# Variants of a minibinder against a GrpB family protein

## The starting interface

The starting design was an 86-residue helical minibinder, modelled with its second and third helices against a GrpB family protein from Gammaproteobacteria.

Target sequence: MYLFPPNSQWQVDFEIEKNALELNFLGEIEIFHVGSTAVKGLWAKDCIDLLGVVKELSKVQILSLNFGNLGYIYKGEYGIQGRAYFTKQYRKAHLHIFQQGDENIEKHLKFVNLMRDNSDLISEFNTLKQELHTRYPKDKASYQNAKAFFYNRINNL

Starting binder sequence: GEEEVKAQLKVALKELAEVLEAKYAEYAAAGGDPDKEPEFTEEEDAKVGKIQLKINKLALKLPPEEQEKYAKKMQEIVNEYMRQLQ

Modelled complex:
């Protein structure tokens, strides 16, 4: 099972991760809760997504030297140009750092803001996710592909 | 001294490259989809993270401009692994 009902602990977990990252980053960083766990009432994978915004992406490796002590592993761009990507296994969290002005920042924030403002979209996405999870209980790739139409709709609003 | 730290950094960077290359080769040999990013197990992440932490601790012993040089080298190694997937 990779799809979970809405969990109020996700906001608490985000705040714990945000505070730890801010304390251990050796420069200025702004951290936002993004992804499905940032939307109250939305079903999600049990993984906290954090968006980090910095002034100079080229400095992130030096300024994040202490992130390893928190369990965050540097993964490079990991397929998205202009990203410094970190993953943590327990409590599972993904950190996406971009430089100020990167279009991916607005893309991440737009999803959360639109979903939070629209209970009908939340209900629709929850129904879709649950139907797809029932159809593809062990086939996460087919699940992700089938969701693409919904994400494309959100990104074009 | 500084030369000893640089020698240790070169060894650790080579170790990082070898571990990441081995992970990619293992994923490909098992029939993994080359268009999808391989997932790391907790054990694999711990191994990579230990090497990254060693590199970071060693780099901190150097002057600031040298620290940036070796942090950039680590970024290049990690991104090279990802480029082989893409």
């Amino acid at each position: 099972m990779y799809l979970f009902p809405p969990n109020s602990q996700w906001q608490v977990d985000f705040e714990i991760e945000k505070n730890a990252l801010e304390l251990n980053f050796l420069g200025e960083i702004e951290i936002f809760h993004v992804g499905s766990t940032a939307v109250k009432g939305l079903w999600a994978k049990d993984c906290i997504d954090l968006l980090g915004v910095v002034k100079e992406l080229s400095k992130v490796q030096i300024l994040s030297l202490n992130f390893g002590n928190l369990g965050y592993i540097y993964k490079g761009e990991y397929g998205i140009q202009g990203r410094a990507y970190f993953t943590k296994q327990y409590r599972k969290a993904h950190l996406h750092i971009f430089q100020q002005g990167d279009e991916n920042i607005e893309k991440h924030l737009k999803f959360v803001n639109l979903m939070r403002d629209n209970s009908d979209l939340i209900s629709e996405f929850n129904t879709l996710k649950q139907e797809l999870h029932t159809r593809y209980p062990k086939d996460k790739a087919s699940y992700q592909n089938a969701k693409a139409f919904f994400y494309n709709r959100i990104n074009n609003l | 001294g500084e030369e000893e730290v640089k020698a240790q950094l070169k060894v650790a960077l080579k170790e990082l490259a070898e571990v990441l290359e081995a992970k990619y080769a293992e994923y490909a040999a098992a029939g993994g989809d080359p268009d999808k990013e391989p997932e790391f197990t907790e054990e694999e992440d711990a191994k990579v993270g230990k090497i990254q932490l060693k590199i970071n601790k060693l780099a901190l012993k150097l002057p600031p401009e040298e620290q940036e040089k070796y942090a950039k080298k680590m970024q290049e190694i990690v991104n090279e692994y990802m480029r082989q997937l893409q």

In binder helix 2, Asp45 formed a salt bridge with target Lys75, Gln52 hydrogen-bonded to the backbone of target Tyr74 on the same strand, and Asn56 and Leu60 rested on target Leu65 in a neighbouring helix. Binder helix 3 ran from target Gln61 and Ile62 across that strand, while binder loop residues Glu37 and Met82 met target Tyr78.

All structures and outcomes here were computed, with each verdict resting on a predicted interface rather than an experiment. Each candidate was made from, and compared with, the best design so far, called the parent sequence. Edits always refer to the binder.

## The loop before helix 2 and the helical faces

The first candidate carried Glu39Lys, at a loop position with no steady target contact. It underperformed in silico and was not kept. No reliable pose emerged. Reversing the charge may have disturbed the local electrostatics, but no direct contact explained the result.

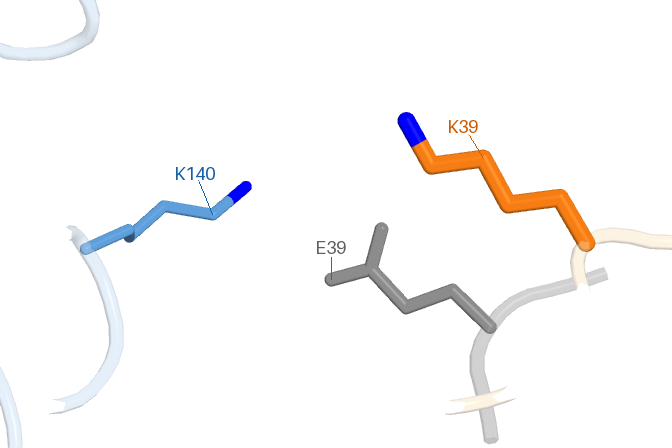
Glu39Lys near target Lys140, with the old side chain in gray, the new one in orange and the target residue in blue. Only one of the repeated predictions is pictured each time, with dashes for its possible hydrogen bonds; the description keeps to bonds found in a majority of the models.

Glu42Arg, Glu68Arg and Ala71Ser came together. Binder Glu42 in helix 2 had rested on target Gln89; in helix 3, Glu68 had grazed target Lys59 and Ile62, and Ala71 had sat against target Gln61 and Ile62. The candidate underperformed by a wide margin and could not be placed with confidence. Swapping two acids for long, positive side chains may have suited this lysine-bearing surface poorly, though no edit was isolated.

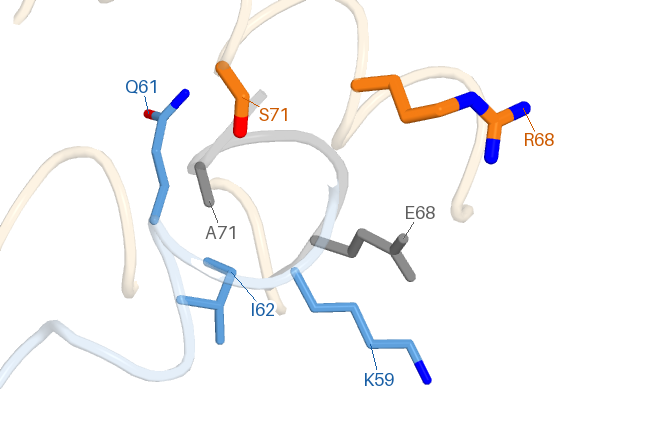
Ala71Ser and Glu68Arg beside target Lys59, Gln61 and Ile62.

Another candidate combined Lys36Ser, Gln52Phe and Gln75Met. Binder loop residue Lys36 had brushed target Ala141, and both glutamines had lain against target Tyr74. This set greatly underperformed the parent sequence, leaving the pose uncertain. Phenylalanine cannot reproduce the hydrogen bond from binder Gln52 to the target backbone, which was one plausible cause.

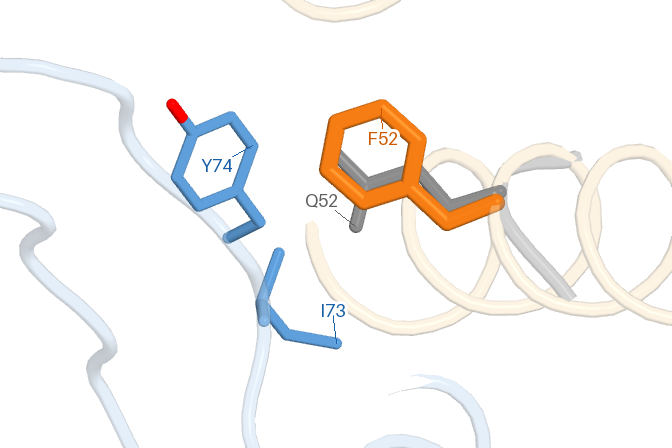
Gln52Phe with target Ile73 and Tyr74, the variant overlaid on the earlier pose.

Lys36Glu alone reversed the charge of the loop residue that skimmed target Ala141. The candidate came out about level in silico, so the parent sequence stayed. The glutamate found no lasting partner, suggesting that the original contact mattered little.

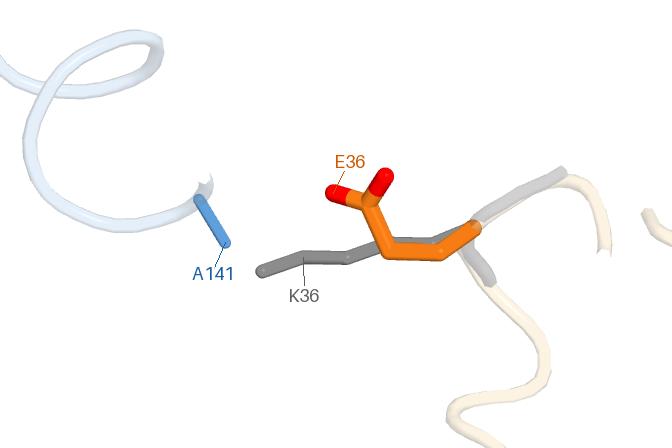
Lys36Glu beside target Ala141.

## Helix 2 and its surroundings

Glu42Asp shortened the helix 2 acid that lay against target Gln89. It outperformed the parent sequence by a large margin in silico and was carried forward. The aspartate only grazed target Gln89; binder Asn79 gained a hydrogen bond to target Tyr74, and binder Met82 left target Tyr78. These shifts did not readily explain so large a gain. Aspartate often stabilizes the beginning of a helix and may have done so here.

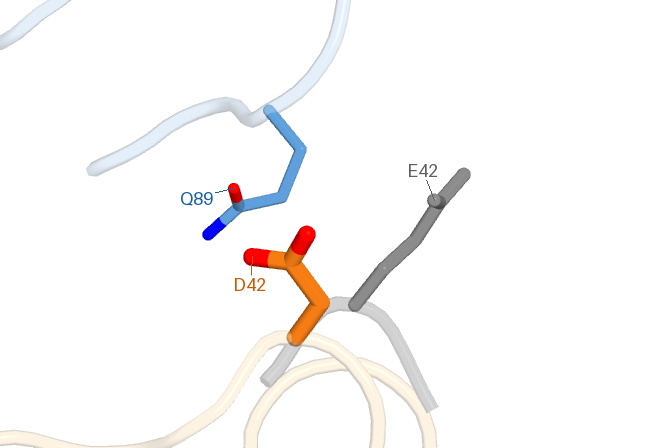
Glu42Asp beside target Gln89.

Lys36Leu, Glu37Gln and Asp45Gly followed. Binder Lys36 had lightly touched target Asn145, and Glu37 had leaned on target Tyr78. Binder Asp45 had packed against target Ile73, paired with target Lys75 and hydrogen-bonded to target Gln89. The candidate underperformed severely. It adopted a different pose, with binder Leu36 free of steady contact, Gln37 just reaching target Leu26 and Gly45 brushing target Gln61 and Ile62. Loss of the salt bridge may have released the helix, although the edits could not be separated.

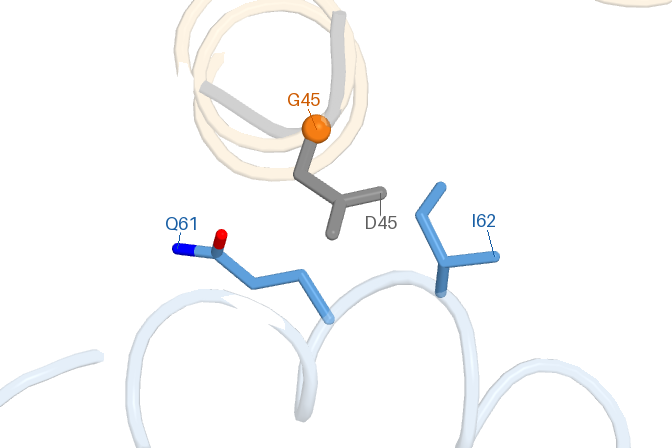
Asp45Gly with target Gln61 and Ile62, the old binder overlaid on the new pose.

The next candidate joined Glu37Pro in the loop to Gly49Phe and Leu53Ala in helix 2. Binder Glu37 had contacted target Tyr78, Gly49 had scarcely reached target Ile73, and Leu53 had covered target Gly68. It outperformed the parent sequence in silico, and all three edits were kept.

Binder Pro37 stayed on target Tyr78, Phe49 spread over target Gly68, Gly71, Tyr72 and Ile73, and Ala53 made no steady contact. Binder Asp42 gained a backbone hydrogen bond to target Gln89, while Asp45 lost its bond to that residue and Asn56 lost its bond to the backbone of target Leu65. The phenyl ring probably suited the surface left open by the target glycines, perhaps using room freed by the alanine, but its share of the gain was unknown.

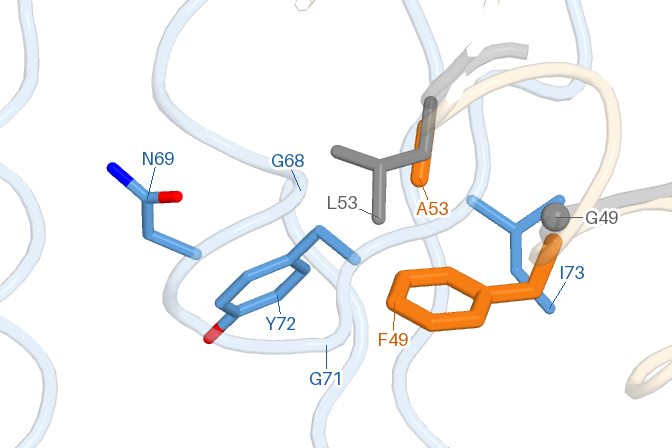
Gly49Phe and Leu53Ala with target Gly68, Asn69, Gly71, Tyr72 and Ile73.

Asp45Met put an uncharged, flexible side chain in place of the acid that met target Ile73 and Lys75. In silico, it underperformed heavily. The binder shifted to another pose, with Met45 against target Gln61, Leu65 and Tyr74. As a single edit, it suggested that the charge pair helped hold helix 2 in position.

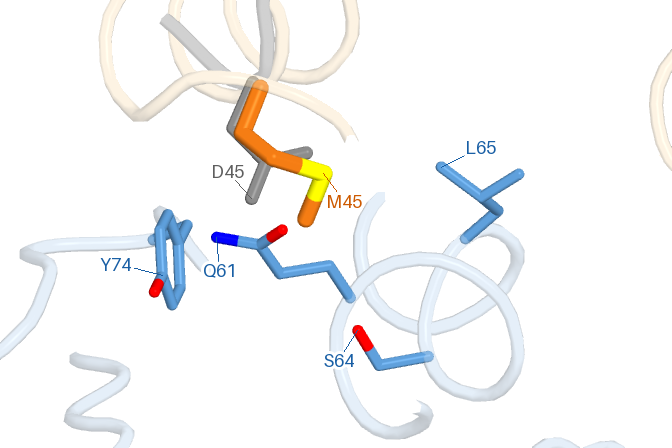
Asp45Met with target Gln61, Ser64, Leu65 and Tyr74, the old binder overlaid on the new pose.

On helix 3, Lys72Glu altered a residue in marginal contact with target Ser58. Performance was essentially unchanged, and the edit was not retained. Binder Glu72 had no consistent contact, as expected of a peripheral position, while Asp45 regained its hydrogen bond to target Gln89 without evident benefit.

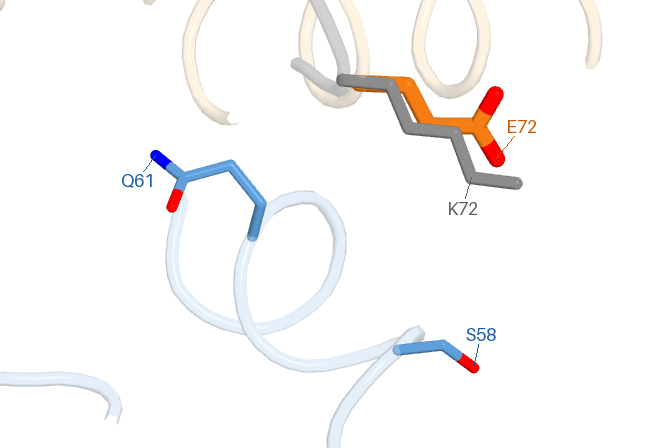
Lys72Glu near target Ser58 and Gln61.

Asp45Pro again replaced the helix 2 partner of target Ile73 and Lys75. This candidate strongly underperformed the parent sequence and yielded no dependable pose. Proline removed the charge and may also have distorted the helix, since it lacks a backbone amide hydrogen.

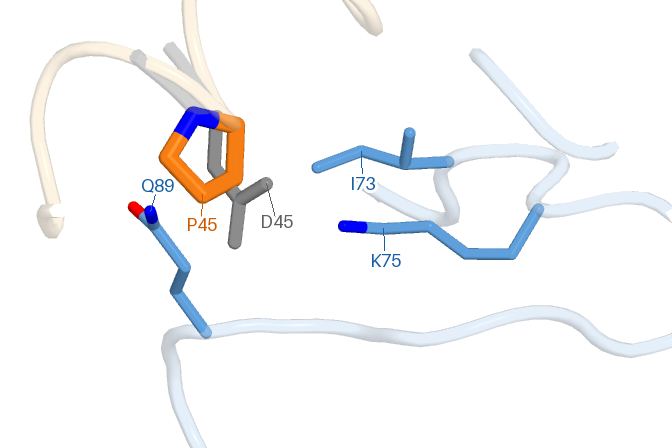
Asp45Pro with target Ile73, Lys75 and Gln89, the variant overlaid on the earlier pose.

## The target strand and the Tyr78 loop

Pro37Glu restored the starting residue where the binder loop rested on target Tyr78. The reversal underperformed markedly in silico, and proline stayed. Glutamate still touched that tyrosine, now joined by binder Met82, while binder Phe49 lost target Tyr72. Because both residues reached the same partner, the advantage of proline probably lay in restraining the loop.

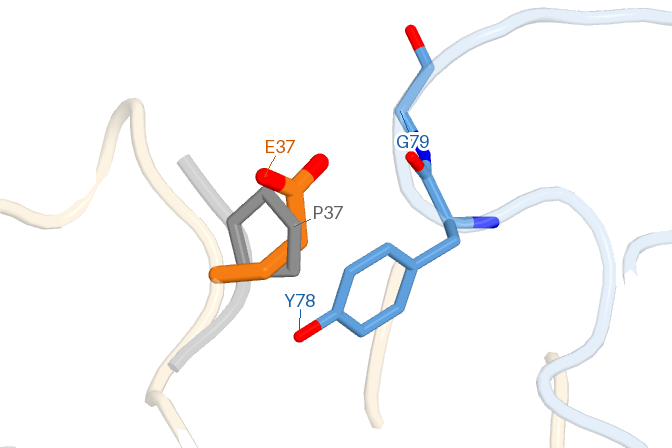
Pro37Glu beside target Tyr78 and Gly79.

Gln84Pro changed a residue in the binder's C-terminal loop that had no steady target contact. The candidate outperformed the parent sequence in silico and replaced it. Binder Pro84 settled against target Gly79, and Met82 gained contact with target Lys75 and Tyr78. A stiffer tail may have presented both side chains to the target more consistently.

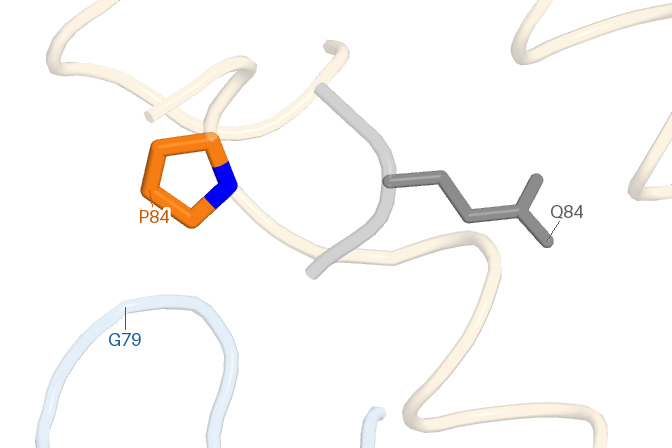
Gln84Pro beside target Gly79, the old binder overlaid on the new pose.

Lys6Leu, Asp45Glu and Val78Tyr spanned the three helices. Binder Lys6 had no regular target partner, Asp45 had engaged target Ile73 and Lys75, and Val78 had lain on target Tyr74 and Lys75. The combination underperformed and was dropped.

Binder Leu6 remained out of contact. Binder Glu45 kept the salt bridge and hydrogen-bonded to target Gln89, while the new tyrosine kept the valine's contacts and bonded to the backbone of target Tyr74. Among other shifts, binder Phe49 lost target Tyr72, and binder Gln67 lost target Ile62 and Leu65. The larger side chains may have bought hydrogen bonds at the expense of fit elsewhere.

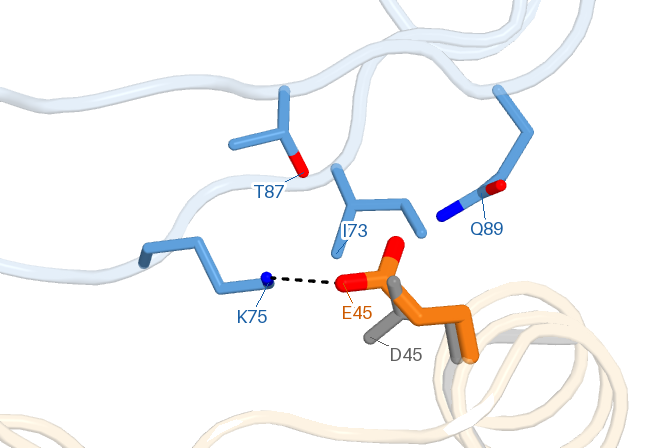
Asp45Glu with target Ile73, Lys75, Thr87 and Gln89.

Pro37Tyr, Glu68Phe and Asn79Tyr introduced three aromatic rings. Binder Pro37 had met target Tyr78; in helix 3, Glu68 had formed a salt bridge with target Lys59, and Asn79 had hydrogen-bonded to the backbone of target Glu77. The candidate underperformed by a large margin in silico.

Binder Tyr37 lay on target Tyr78 and Gly79, bonding to the latter's backbone. Binder Phe68 and Tyr79 traded the earlier polar interactions for packing against target Ile62 and Glu77, respectively, and binder Pro84 left target Gly79. Both a looser loop and the lost polar contacts could have contributed.

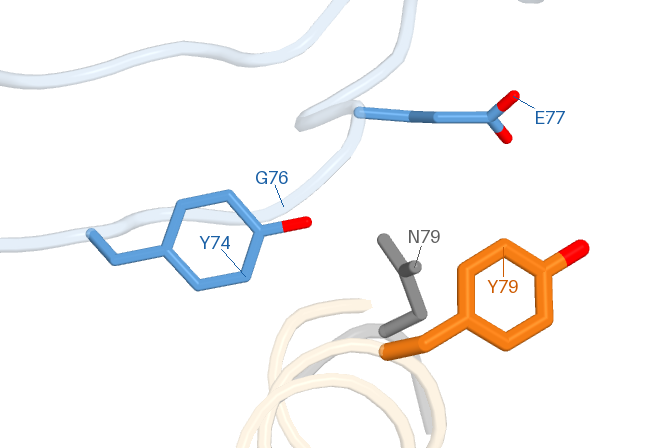
Asn79Tyr with target Tyr74, Gly76 and Glu77.

## Helix 3 against the target helix

Gln75Glu placed a charge on the residue lying against target Gln61 and Tyr74. It roughly matched the parent sequence and was not adopted. Glutamate kept the same partners, suggesting that its similar shape sufficed.

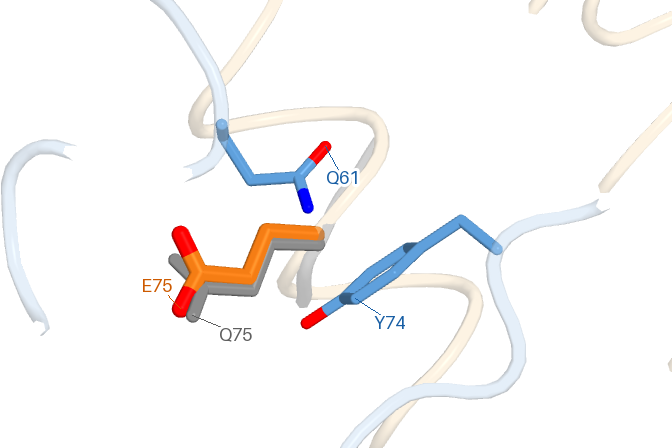
Gln75Glu beside target Gln61 and Tyr74.

Ala71Leu enlarged a side chain that sat on target Gln61. There was no appreciable change in silico, and alanine remained. Leucine additionally reached target Ile62 and Leu65, but binder Gln67 lost those same partners, and binder Glu68 exchanged its salt bridge with target Lys59 for packing against target Ile62. Gains and losses apparently cancelled.

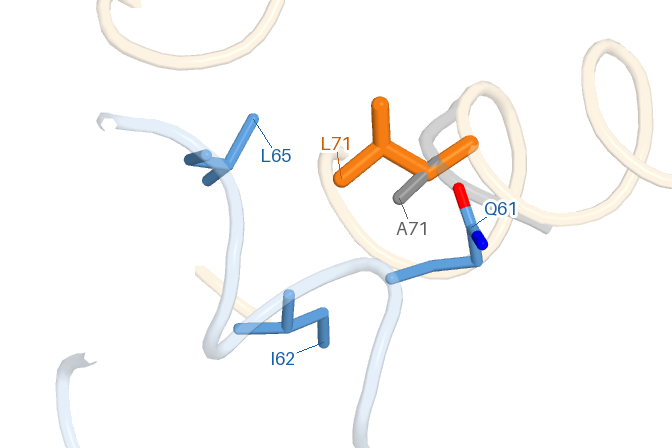
Ala71Leu with target Gln61, Ile62 and Leu65.

## Around target Lys75 and Gln89

Lys36Tyr, Asp42Thr and Met82Tyr were tested together. Binder Lys36 had grazed target Asn145, Asp42 had made a backbone hydrogen bond to target Gln89, and Met82 had rested on target Lys75 and Tyr78. This candidate underperformed the parent sequence.

Binder Tyr36 only skimmed target Asp139 and Ala141, Thr42 hardly touched target Gln89, and Tyr82 kept the methionine's partners. Contacts from binder Phe49 to target Tyr72, Gln67 to target Leu65 and Glu68 to target Lys59 disappeared. Given the earlier effect of Glu42Asp, losing that aspartate was a plausible but unproven cause.

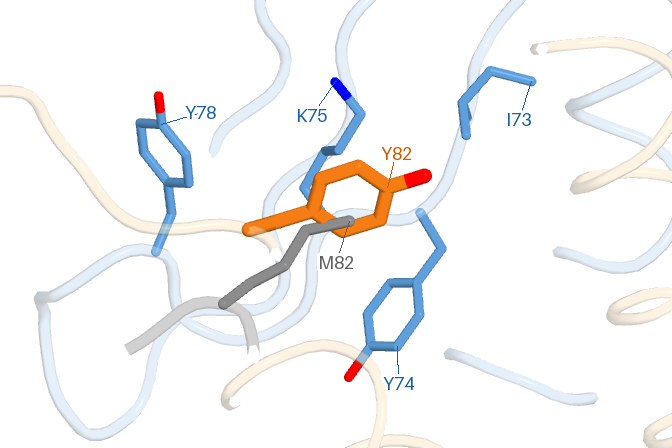
Met82Tyr with target Ile73, Tyr74, Lys75 and Tyr78.

Asp45Tyr put an aromatic ring where the acid had touched target Ile73 and paired with target Lys75. It underperformed sharply in silico and was not kept. The tyrosine contacted target Ile73, Thr87, Lys88 and Gln89 and hydrogen-bonded to the backbones of target Gly71 and Thr87. However, the salt bridges to target Lys75 and Lys59 were gone, as was the contact of binder Phe49 with target Tyr72. Broader contact seemingly could not replace the charge pairing.

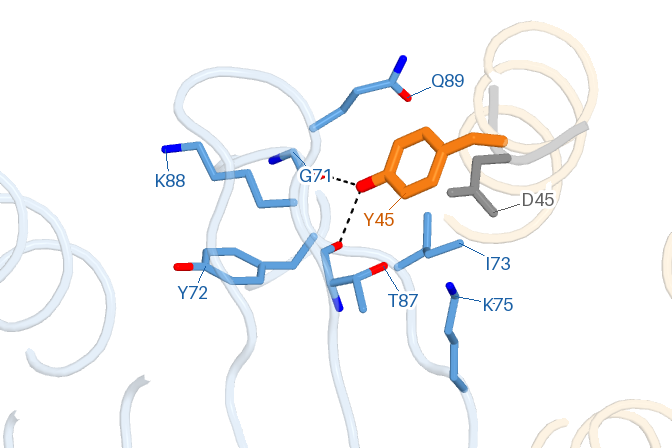
Asp45Tyr with target Gly71, Ile73, Lys75, Thr87, Lys88 and Gln89.

## The whole interface

The best design overall carried Glu37Pro, Glu42Asp, Gly49Phe, Leu53Ala and Gln84Pro. It far outperformed the starting design in silico, and its interface was predicted with confidence.

Final binder sequence: GEEEVKAQLKVALKELAEVLEAKYAEYAAAGGDPDKPPEFTDEEDAKVFKIQAKINKLALKLPPEEQEKYAKKMQEIVNEYMRPLQ

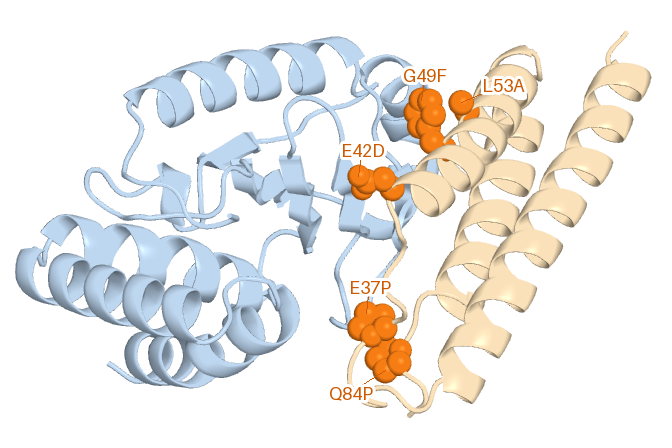
The final complex, with the target in pale blue, the binder in pale orange and side chains that differ from the start as orange spheres.

The predictions favored a binder centred on the target strand from Ile73 to Lys75. Binder position 45 called for an acid facing target Lys75, with aspartate retained and glutamate tested only alongside other edits. Single edits supported aspartate over glutamate at binder position 42, and prolines at positions 37 and 84 against target Tyr78 and Gly79. Binder Phe49 over the glycine-rich patch, with a small residue at 53, was favored as part of a combination. Binder Gln52 and Asn79 supplied amide hydrogen bonds to the target backbone, though neither was tested alone.

The predictions tolerated glutamate at binder positions 36, 72 and 75 and leucine at 71. They disfavored removing the charge at binder position 45, replacing Pro37, placing lysine at 39, and adding aromatic bulk at the cost of existing salt bridges or hydrogen bonds to the target backbone.